Target: 2-C-methyl-D-erythritol 4-phosphate cytidylyltransferase from the PVC group

Target sequence: MFNGHKVGALLLMGGRGERFCSQVPKQFALLGGKPLYRYALHTFLQTGFFDQIVLVCHPDWMEMVRGEEGVCVVEGGATRQKSSFLGVAAFSPMPDFVLIHDAVRPFVTKEIVERNLHAVIAGGAVDTCIPSADTLVFAPGKEKVQSIPNREDFLRGQTPQTFRLSWLLEAQNKAEQEGICNASDDCHLLLNAGFPVSVVRGSEENIKVTVDFDLVIAEALMQNRQISC

Starting nanobody, numbered sequentially along its chain: QVQLQESGGGLVQPGGSLRLSCAASGFTSSIVNMRWYRQAPGEEREFVAFIRIKDDRTNYADSVKGRFTISRDNGKNTLYLQMNSLKPEDTAVYFCVAFVYFGSLSWGQGTQVTVSS

The two are predicted to dock like this:
């Protein structure tokens, strides 16, 4: 419950994925002795806001999460878009709002969760974003610069992304009817269905761990937080 | 498309039993899970029970645990709700719901259950 509303969290574990040095997918790579996905999961459990938490896990890795307490684990689909739908379908009862988060973003905070939940109650759909520190370069084909837009007009998208459940279901259904089958992000589906999407502030520390170097950054961030305590 | 039709509602005394049925027709192979919801007069729809089609995993609202049982007949595309030890608080219109690939919800018309002495 959050401000009298039923809320669910959906943690997307990713697909089969490329393995790190440890021969496991990145969502199971160890950070301070714990798998990456447990950091975000722990944050969600500690908030006390979520009536239900669903983990969506590729079939090949279900045994690694089978005993996870406080969550419902379901098998994912072939794409992130299908996995998002299968995760939403697993909520019982159906919540009013669903917060969707990538398991490879271990450093999501309670404050980011709160910003998402406040904004989704007011606006129906929310994207967590940060400004770009780097110049953005428009280069179709990736060989020649065509233009350099004003980066002040652009944001980098993160997760969580949070939605009124009825809007998300309508957007997912519309995307299927239109043959959109591999969207990288749920906010794209909402915009495609004509729903507005609000922005809330993310964090530079809310990194996505996608390659081995990102794990080095994650270890440094984790150590910095421990020193500050 | 999926169409749903409930039956089996009626008047029953406290402590009695009823069995609700929900016949599903249309593209029933696209159903991911099925549910029962109920709505008492002047109240919002309330979750009652859930069943996942893949493995028959169930979940229940706390108010009905141990008294109600959700089930289905694989061969007939029929969902059931066995309601035992009925209380006046169970008086409501009961709705069958199908959660369908991708993002479609199908609702039945509802069947009235009345528990009174």
């Amino acid at each position: 419950m959050f401000n009298g509303h039923k809320v669910g969290a959906l943690l997307l574990m990713g697909g089969r994925g490329e393995r790190f040095c440890s021969q496991v997918p990145k969502q199971f790579a160890l950070l301070g002795g714990k798998p990456l996905y447990r950091y975000a999961l722990h944050t969600f459990l500690q908030t006390g806001f979520f009536d239900q938490i669903v983990l969506v896990c590729h079939p090949d890795w279900m045994e690694m999460v089978r005993g996870e307490e406080g969550v419902c684990v379901v098998e994912g689909g072939a794409t992130r878009q299908k996995s998002s739908f299968l995760g939403v379908a697993a909520f019982s009862p159906m919540p009013d709002f669903v917060l969707i988060h990538d398991a490879v973003r271990p450093f999501v905070t309670k404050e980011i969760v709160e910003r998402n939940l406040h904004a989704v109650i007011a606006g129906g759909a929310v994207d967590t974003c940060i400004p770009s520190a780097d110049t953005l370069v428009f280069a179709p084909g990736k060989e020649k610069v065509q233009s350099i837009p004003n980066r002040e007009d652009f944001l980098r998208g993160q997760t969580p992304q949070t939605f009124r459940l009825s809007w998300l279901l309508e957007a997912q259904n519309k995307a299927e009817q239109e043959g959109i089958c591999n969207a990288s992000d749920d906010c794209h589906l909402l915009l495609n269905a004509g729903f507005p999407v609000s922005v809330v502030r993310g964090s530079e520390e809310n990194i996505k761990v996608t390659v081995d170097f990102d794990l080095v950054i994650a270890e440094a961030l984790m150590q910095n937080r421990q020193i500050s305590c | 498309q999926v169409q749903l039709q409930e039956s089996g509602g009626g008047l029953v005394q406290p402590g009695g039993s009823l069995r609700l049925s929900c016949a599903a027709s249309g593209f029933t192979s696209s159903i991911v899970n099925m549910r029962w919801y109920r709505q008492a007069p002047g109240e919002e729809r309330e979750f009652v029970a859930f069943i996942r089609i893949k493995d028959d995993r169930t979940n229940y609202a706390d108010s009905v645990k141990g008294r109600f049982t959700i089930s289905r007949d694989n061969g007939k595309n029929t969902l059931y709700l066995q309601m035992n030890s009925l209380k006046p608080e169970d008086t409501a219109v009961y709705f069958c719901v199908a959660f369908v690939y991708f993002g479609s919800l199908s609702w039945g018309q509802g069947t009235q259950v009345t528990v009174s002495s």

All structures and binding outcomes here were computed predictions, and none was measured experimentally.

## Round 1: F99L+G103P

The CDR3 substitutions F99L+G103P were predicted to improve binding, and the variant became the running best. L99 kept the phenylalanine's packing on target F85 and A89 but gave up V88, M94 and L169. Where G103 had only grazed the target, P103 packed against its F85, L169, Q172 and N173. Proline adds nonpolar surface and stiffens a loop, which may have suited this patch, although neither substitution was tested alone.

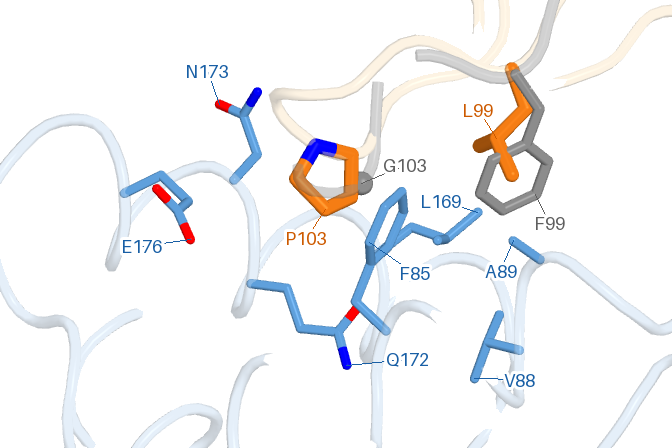
F99L+G103P near target F85, A89, L169 and N173, with old side chains gray, new ones orange and target residues blue. These views use one predicted model apiece and draw its polar contacts as dashes; the description keeps to bonds found in a majority of the models.

## Round 2: F50W+Y101H

F50W+Y101H was predicted to impair binding severely and was dropped. In the running best, F50 of CDR2 rested on target S92, and Y101 of CDR3 lightly touched target K82, F85 and E176. The variant could not be placed reliably, so no new contacts explained the loss. Crowding by the larger tryptophan was one possibility.

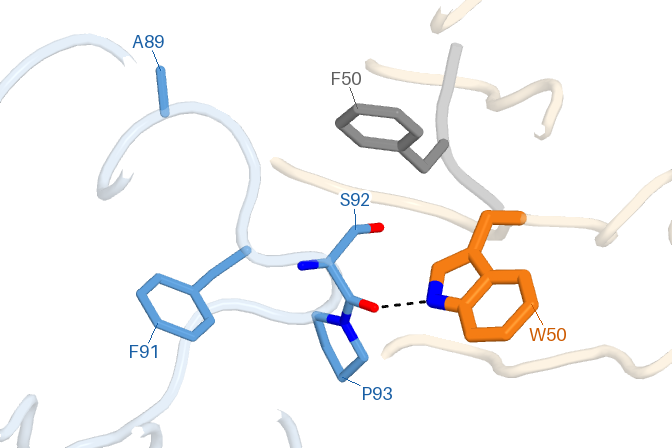
F50W beside target A89, F91, S92 and P93.

## Round 3: N33S+V100T

Predicted binding improved with N33S+V100T, and both were carried forward. In CDR1, S33 kept the asparagine's hydrogen bond to the backbone of target A89, while T100 in CDR3 skimmed target F85 as valine had. Binder R35 gained a hydrogen bond to the target's A89 backbone and binder F50 gained packing on its A90, though binder F102 loosened from target N173 and E176. The contribution of each substitution was unclear.

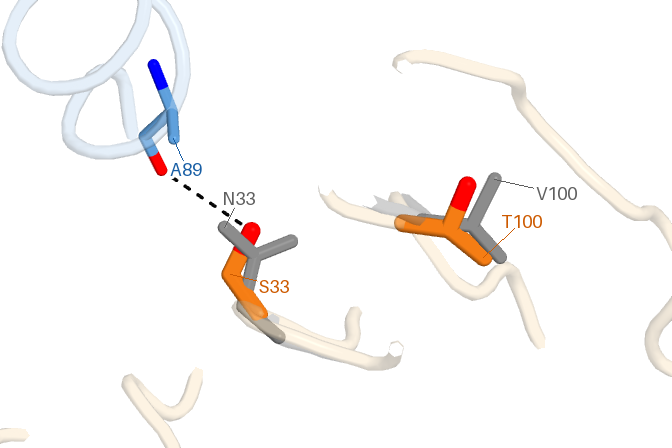
N33S+V100T, shown with target A89.

## Round 4: R52S+L105Y

Together, R52S+L105Y were predicted to impair binding, so the running best stood. Serine lost the faint contact that R52 of CDR2 had made with target V74. In CDR3, Y105 packed on target M94 and L169 as leucine had, but binder L99, which by now reached target L169, lost that contact. The larger ring may have displaced its neighbor, or the arginine may have mattered.

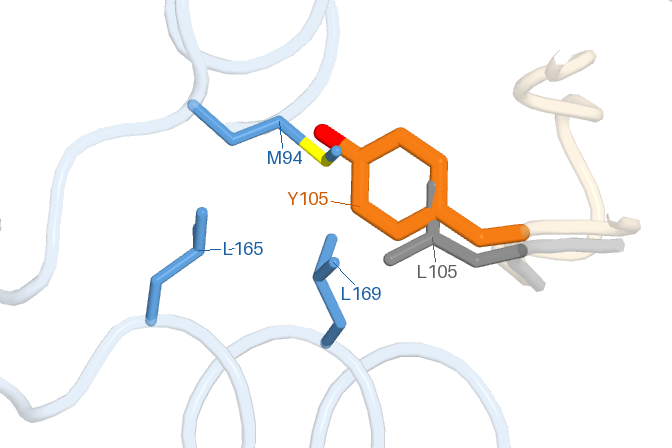
L105Y near target M94, L165 and L169.

## Round 5: F102P

On its own, F102P was predicted to improve binding, and it joined the running best. F102 in CDR3 had only brushed target Q172, N173 and E176, whereas proline packed on E176. Binder Y101 gained packing on target K82 and E176 and a hydrogen bond to E176, while binder P103 lost a backbone hydrogen bond with target N173. Proline probably shaped the loop so that the tyrosine could engage.

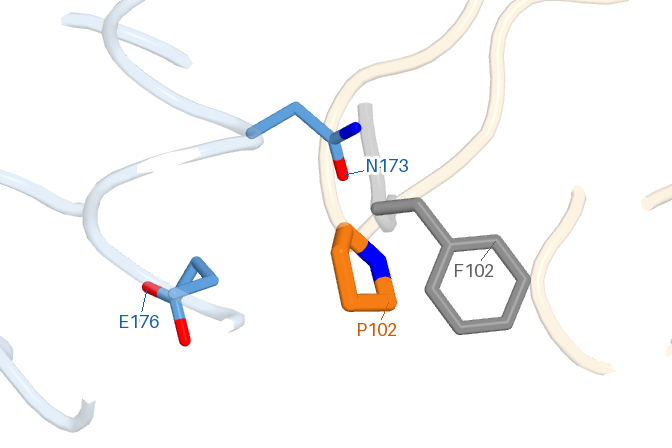
F102P beside target N173 and E176.

## Round 6: R57M+P103M

R57M+P103M greatly impaired predicted binding and was discarded. R57 in CDR2 had hydrogen-bonded to the backbone of target V73; methionine, whose side chain cannot donate such a bond, merely grazed target C72. In CDR3, M103 kept target F85, L169 and Q172 and exchanged N173 for V88. Losing the hydrogen bond, the proline's rigidity or both could have been responsible.

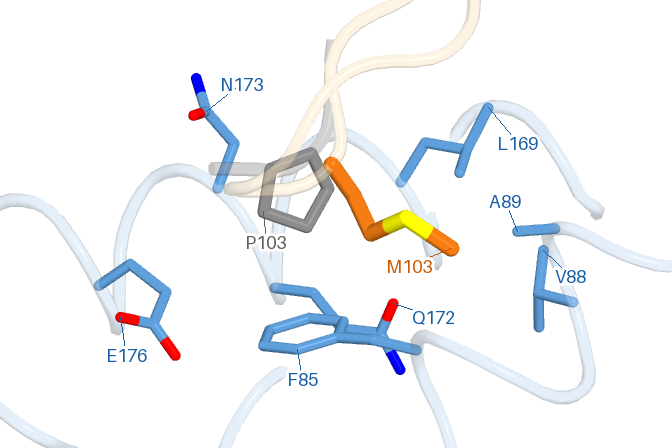
P103M among target F85, V88, L169, Q172 and N173.

## Round 7: L99V+P103V

The pair L99V+P103V was predicted to impair binding sharply, leaving the running best unchanged. These CDR3 positions had both packed on target F85 and L169, and the variant had no dependable pose. Valine is shorter than leucine and constrains the backbone less than proline, so it may have fitted this shared patch poorly.

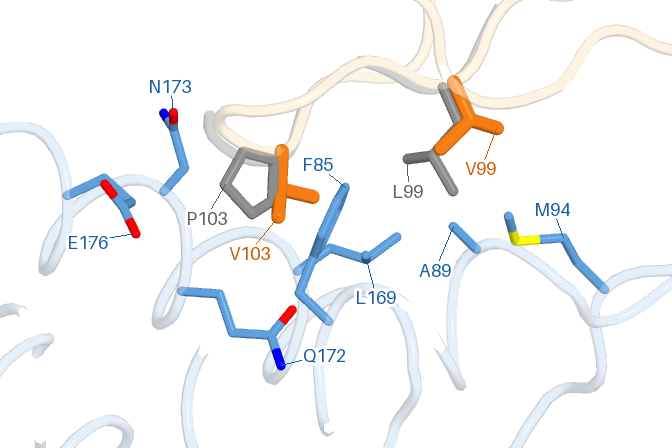
L99V+P103V near target F85, A89, L169 and Q172.

## Round 8: S33N

The reversion S33N was predicted to leave binding about the same, and the running best kept serine. Either CDR1 side chain hydrogen-bonded to the backbone of target A89. Binder R35 lost its bond to that backbone and binder F50 its packing on target A90, at no evident cost. This suggested that serine and those contacts were not the whole explanation for round 3.

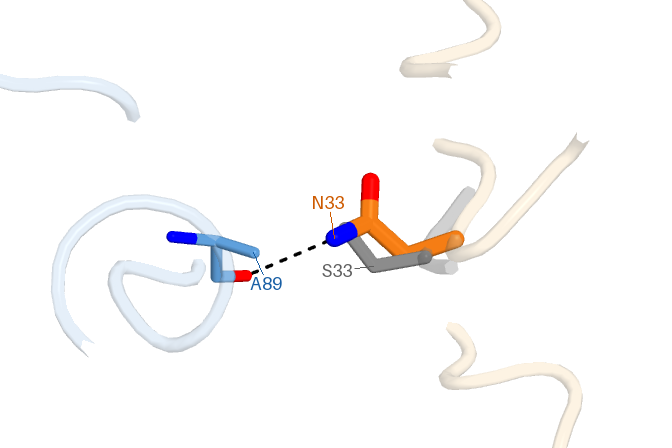
S33N next to target A89.

## Round 9: L99Y+P102F

With L99Y+P102F, predicted binding was heavily impaired, and neither was kept. In CDR3, L99 had packed on target F85, A89 and L169, and P102 on target E176. No reliable pose emerged for comparison. Phenylalanine at binder position 102 had been accommodated earlier, so the bulky, more polar Y99 in a nonpolar patch was the likelier main cause, though it was not isolated.

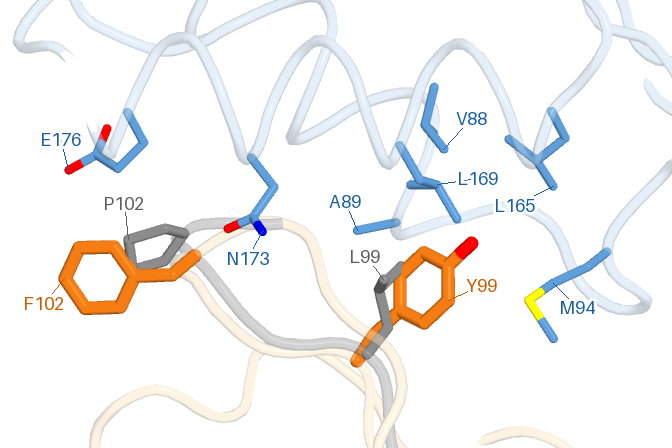
L99Y+P102F with target A89, M94, L169, N173 and E176.

## Round 10: T100V+L105P

T100V+L105P was predicted to impair binding and was set aside. At CDR3 position 100, either residue made only glancing contact with target F85. P105 packed on target L169 instead of the M94 that leucine had covered, and binder L99 again lost target L169. That rearrangement may have been costly, but an effect of removing threonine could not be excluded.

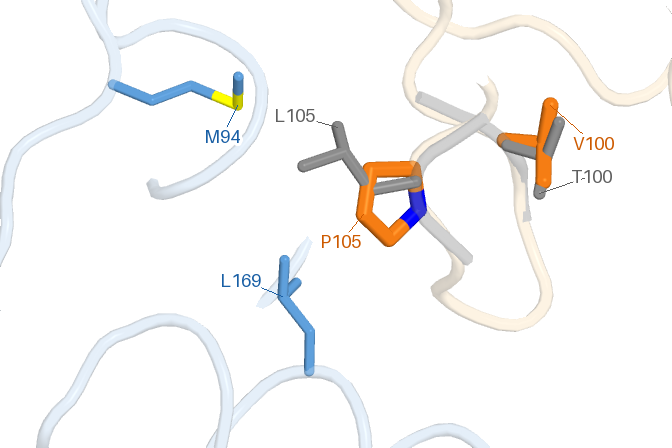
T100V+L105P, shown with target M94 and L169.

## Round 11: S33D

The single substitution S33D impaired predicted binding, so serine stayed. Aspartate in CDR1 lost the hydrogen bond to the backbone of target A89. Binder F50 also lost target A90, and binder R57 its bond to target V73. Serine and asparagine can both donate a hydrogen bond to a backbone carbonyl, whereas charged aspartate cannot, which plausibly explained the difference.

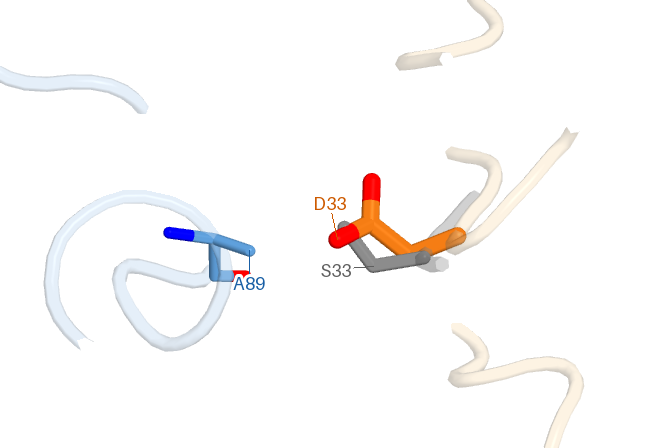
S33D next to target A89.

## Round 12: F50D

F50D was predicted to impair binding and was not retained. The CDR2 ring had packed on target A90 and S92, and aspartate replaced this with a hydrogen bond to S92. Binder N59 gained a bond to the target's S92 backbone, but binder S33, R35 and Y37 lost contacts with target A89, S92 and M94, respectively. The new polar contacts apparently did not make up for the ring.

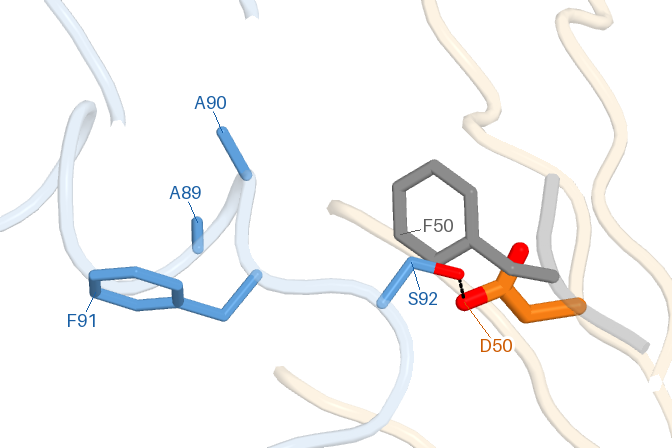
F50D beside target A89, A90, F91 and S92.

## Round 13: P103I

P103I alone was predicted to impair binding severely, and the running best kept proline. Isoleucine packed on the same target residues, F85, L169, Q172 and N173, while binder P102 lost target E176. So small a change in contacts hardly explained so large a loss, suggesting that proline mattered for the shape of CDR3 beyond its nonpolar surface.

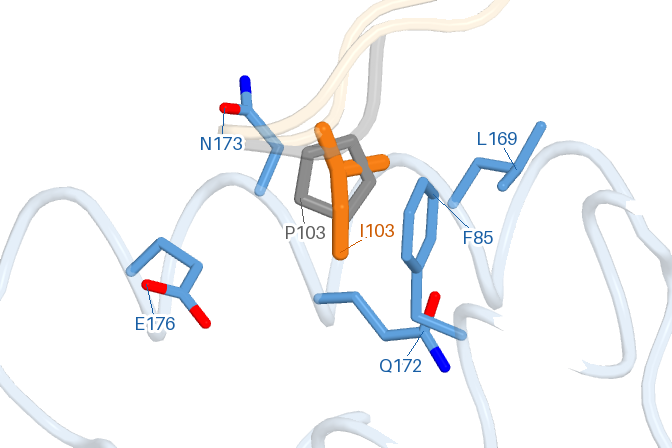
P103I among target F85, L169, Q172, N173 and E176.

## Round 14: Y101N+P103L

Predicted binding was greatly impaired by Y101N+P103L, which was dropped. In CDR3, Y101 had packed on target K82, F85 and E176 and hydrogen-bonded to E176, while P103 had lain against the target's F85 and L169 patch. The variant's placement was uncertain. Asparagine lacks tyrosine's reach and ring, and leucine lacks proline's constraint, so either could have contributed.

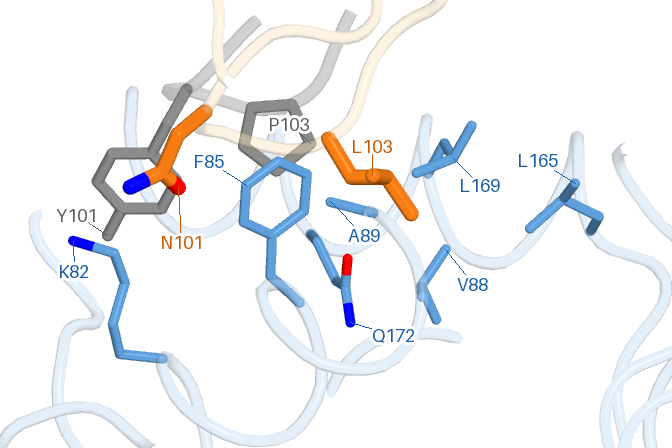
Y101N+P103L laid onto the earlier design's pose, near target K82, F85, L169 and Q172.

## Round 15: P103R+L105G

P103R+L105G was predicted to impair binding strongly, and the running best stood. These CDR3 residues had covered nonpolar target side chains: F85 and L169 for P103, and M94 for L105. With no trustworthy pose, the cause could only be inferred. Arginine brought charge to a largely nonpolar site, while glycine removed a side chain and probably loosened the loop.

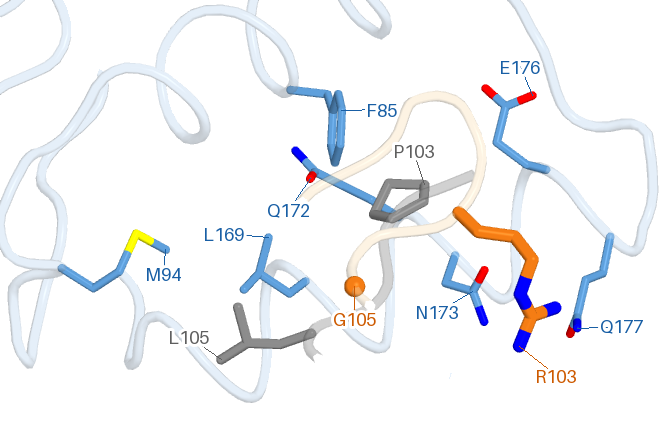
P103R+L105G near target F85, M94, L169 and E176.

## Round 16: R35K+L105F

The combination R35K+L105F impaired predicted binding and was not carried forward. In CDR1, lysine kept arginine's hydrogen bonds to the backbone of target F91 and S92 but missed A89, a bond lost harmlessly in round 8. F105 in CDR3 kept target M94 and added L169, which binder L99 lost. This echoed rounds 4 and 10, though each involved a second substitution.

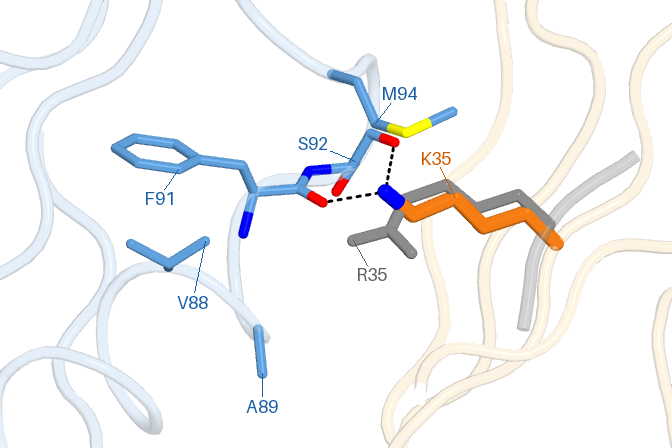
R35K beside target A89, F91, S92 and M94.

## Round 17: V32F+F50L

V32F+F50L was predicted to impair binding, so neither was adopted. F32 in CDR1 added target L86 to valine's contacts with F85 and A89, but L50 in CDR2 lost target A90 and scarcely reached S92. Binder P103 gained a backbone hydrogen bond with target N173, while binder S33, K54 and R57 lost polar contacts with target A89, E75 and V73, respectively. Either size change may have shifted CDR1 and CDR2.

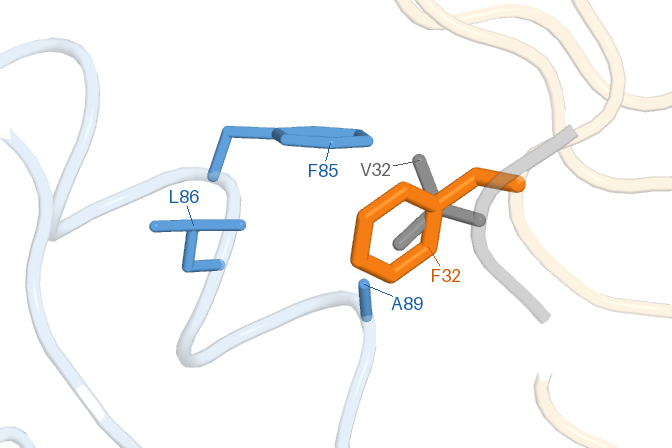
V32F near target F85, L86 and A89.

## The overall best design

The best design came from round 5 and carried N33S+F99L+V100T+F102P+G103P. Together, these substitutions were predicted to improve binding greatly over the start, with a confidently modelled interface.

Final sequence: QVQLQESGGGLVQPGGSLRLSCAASGFTSSIVSMRWYRQAPGEEREFVAFIRIKDDRTNYADSVKGRFTISRDNGKNTLYLQMNSLKPEDTAVYFCVALTYPPSLSWGQGTQVTVSS

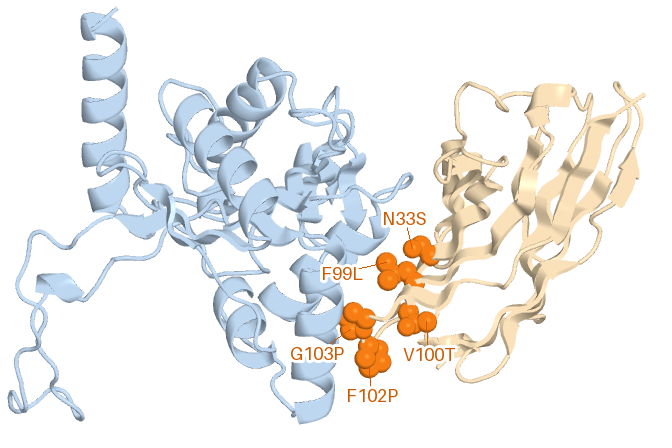
The whole final complex, with the target pale blue, the binder pale orange and side chains that differ from the start as orange spheres.

## What the predictions favored

The predictions favored a compact, probably rigid CDR3 against the target's helices. Binder L99 and P103 covered target F85 and L169, binder P102 and Y101 engaged target E176, and binder L105 lay on target M94. Proline had the clearest support at binder positions 102 and 103, where single substitutions isolated it.

Along target A89 to M94, the favored binder offered hydrogen-bond donors to the backbone, with serine or asparagine at position 33 and arginine at 35, plus aromatic packing from its Y37, F47, F50 and W107. In CDR2, K54 formed a salt bridge with target E75, and R57 bonded to the backbone of target V73. Binder Y37, F47, K54 and W107 were never varied, so their value was inferred from contacts alone.

The predictions argued most strongly against replacing binder P103, and also against aspartate at binder positions 33 and 50. On the weaker evidence of paired substitutions, they favored keeping the binder's leucines at 99 and 105, tyrosine at 101 and phenylalanine at 50 over the larger or smaller side chains tried.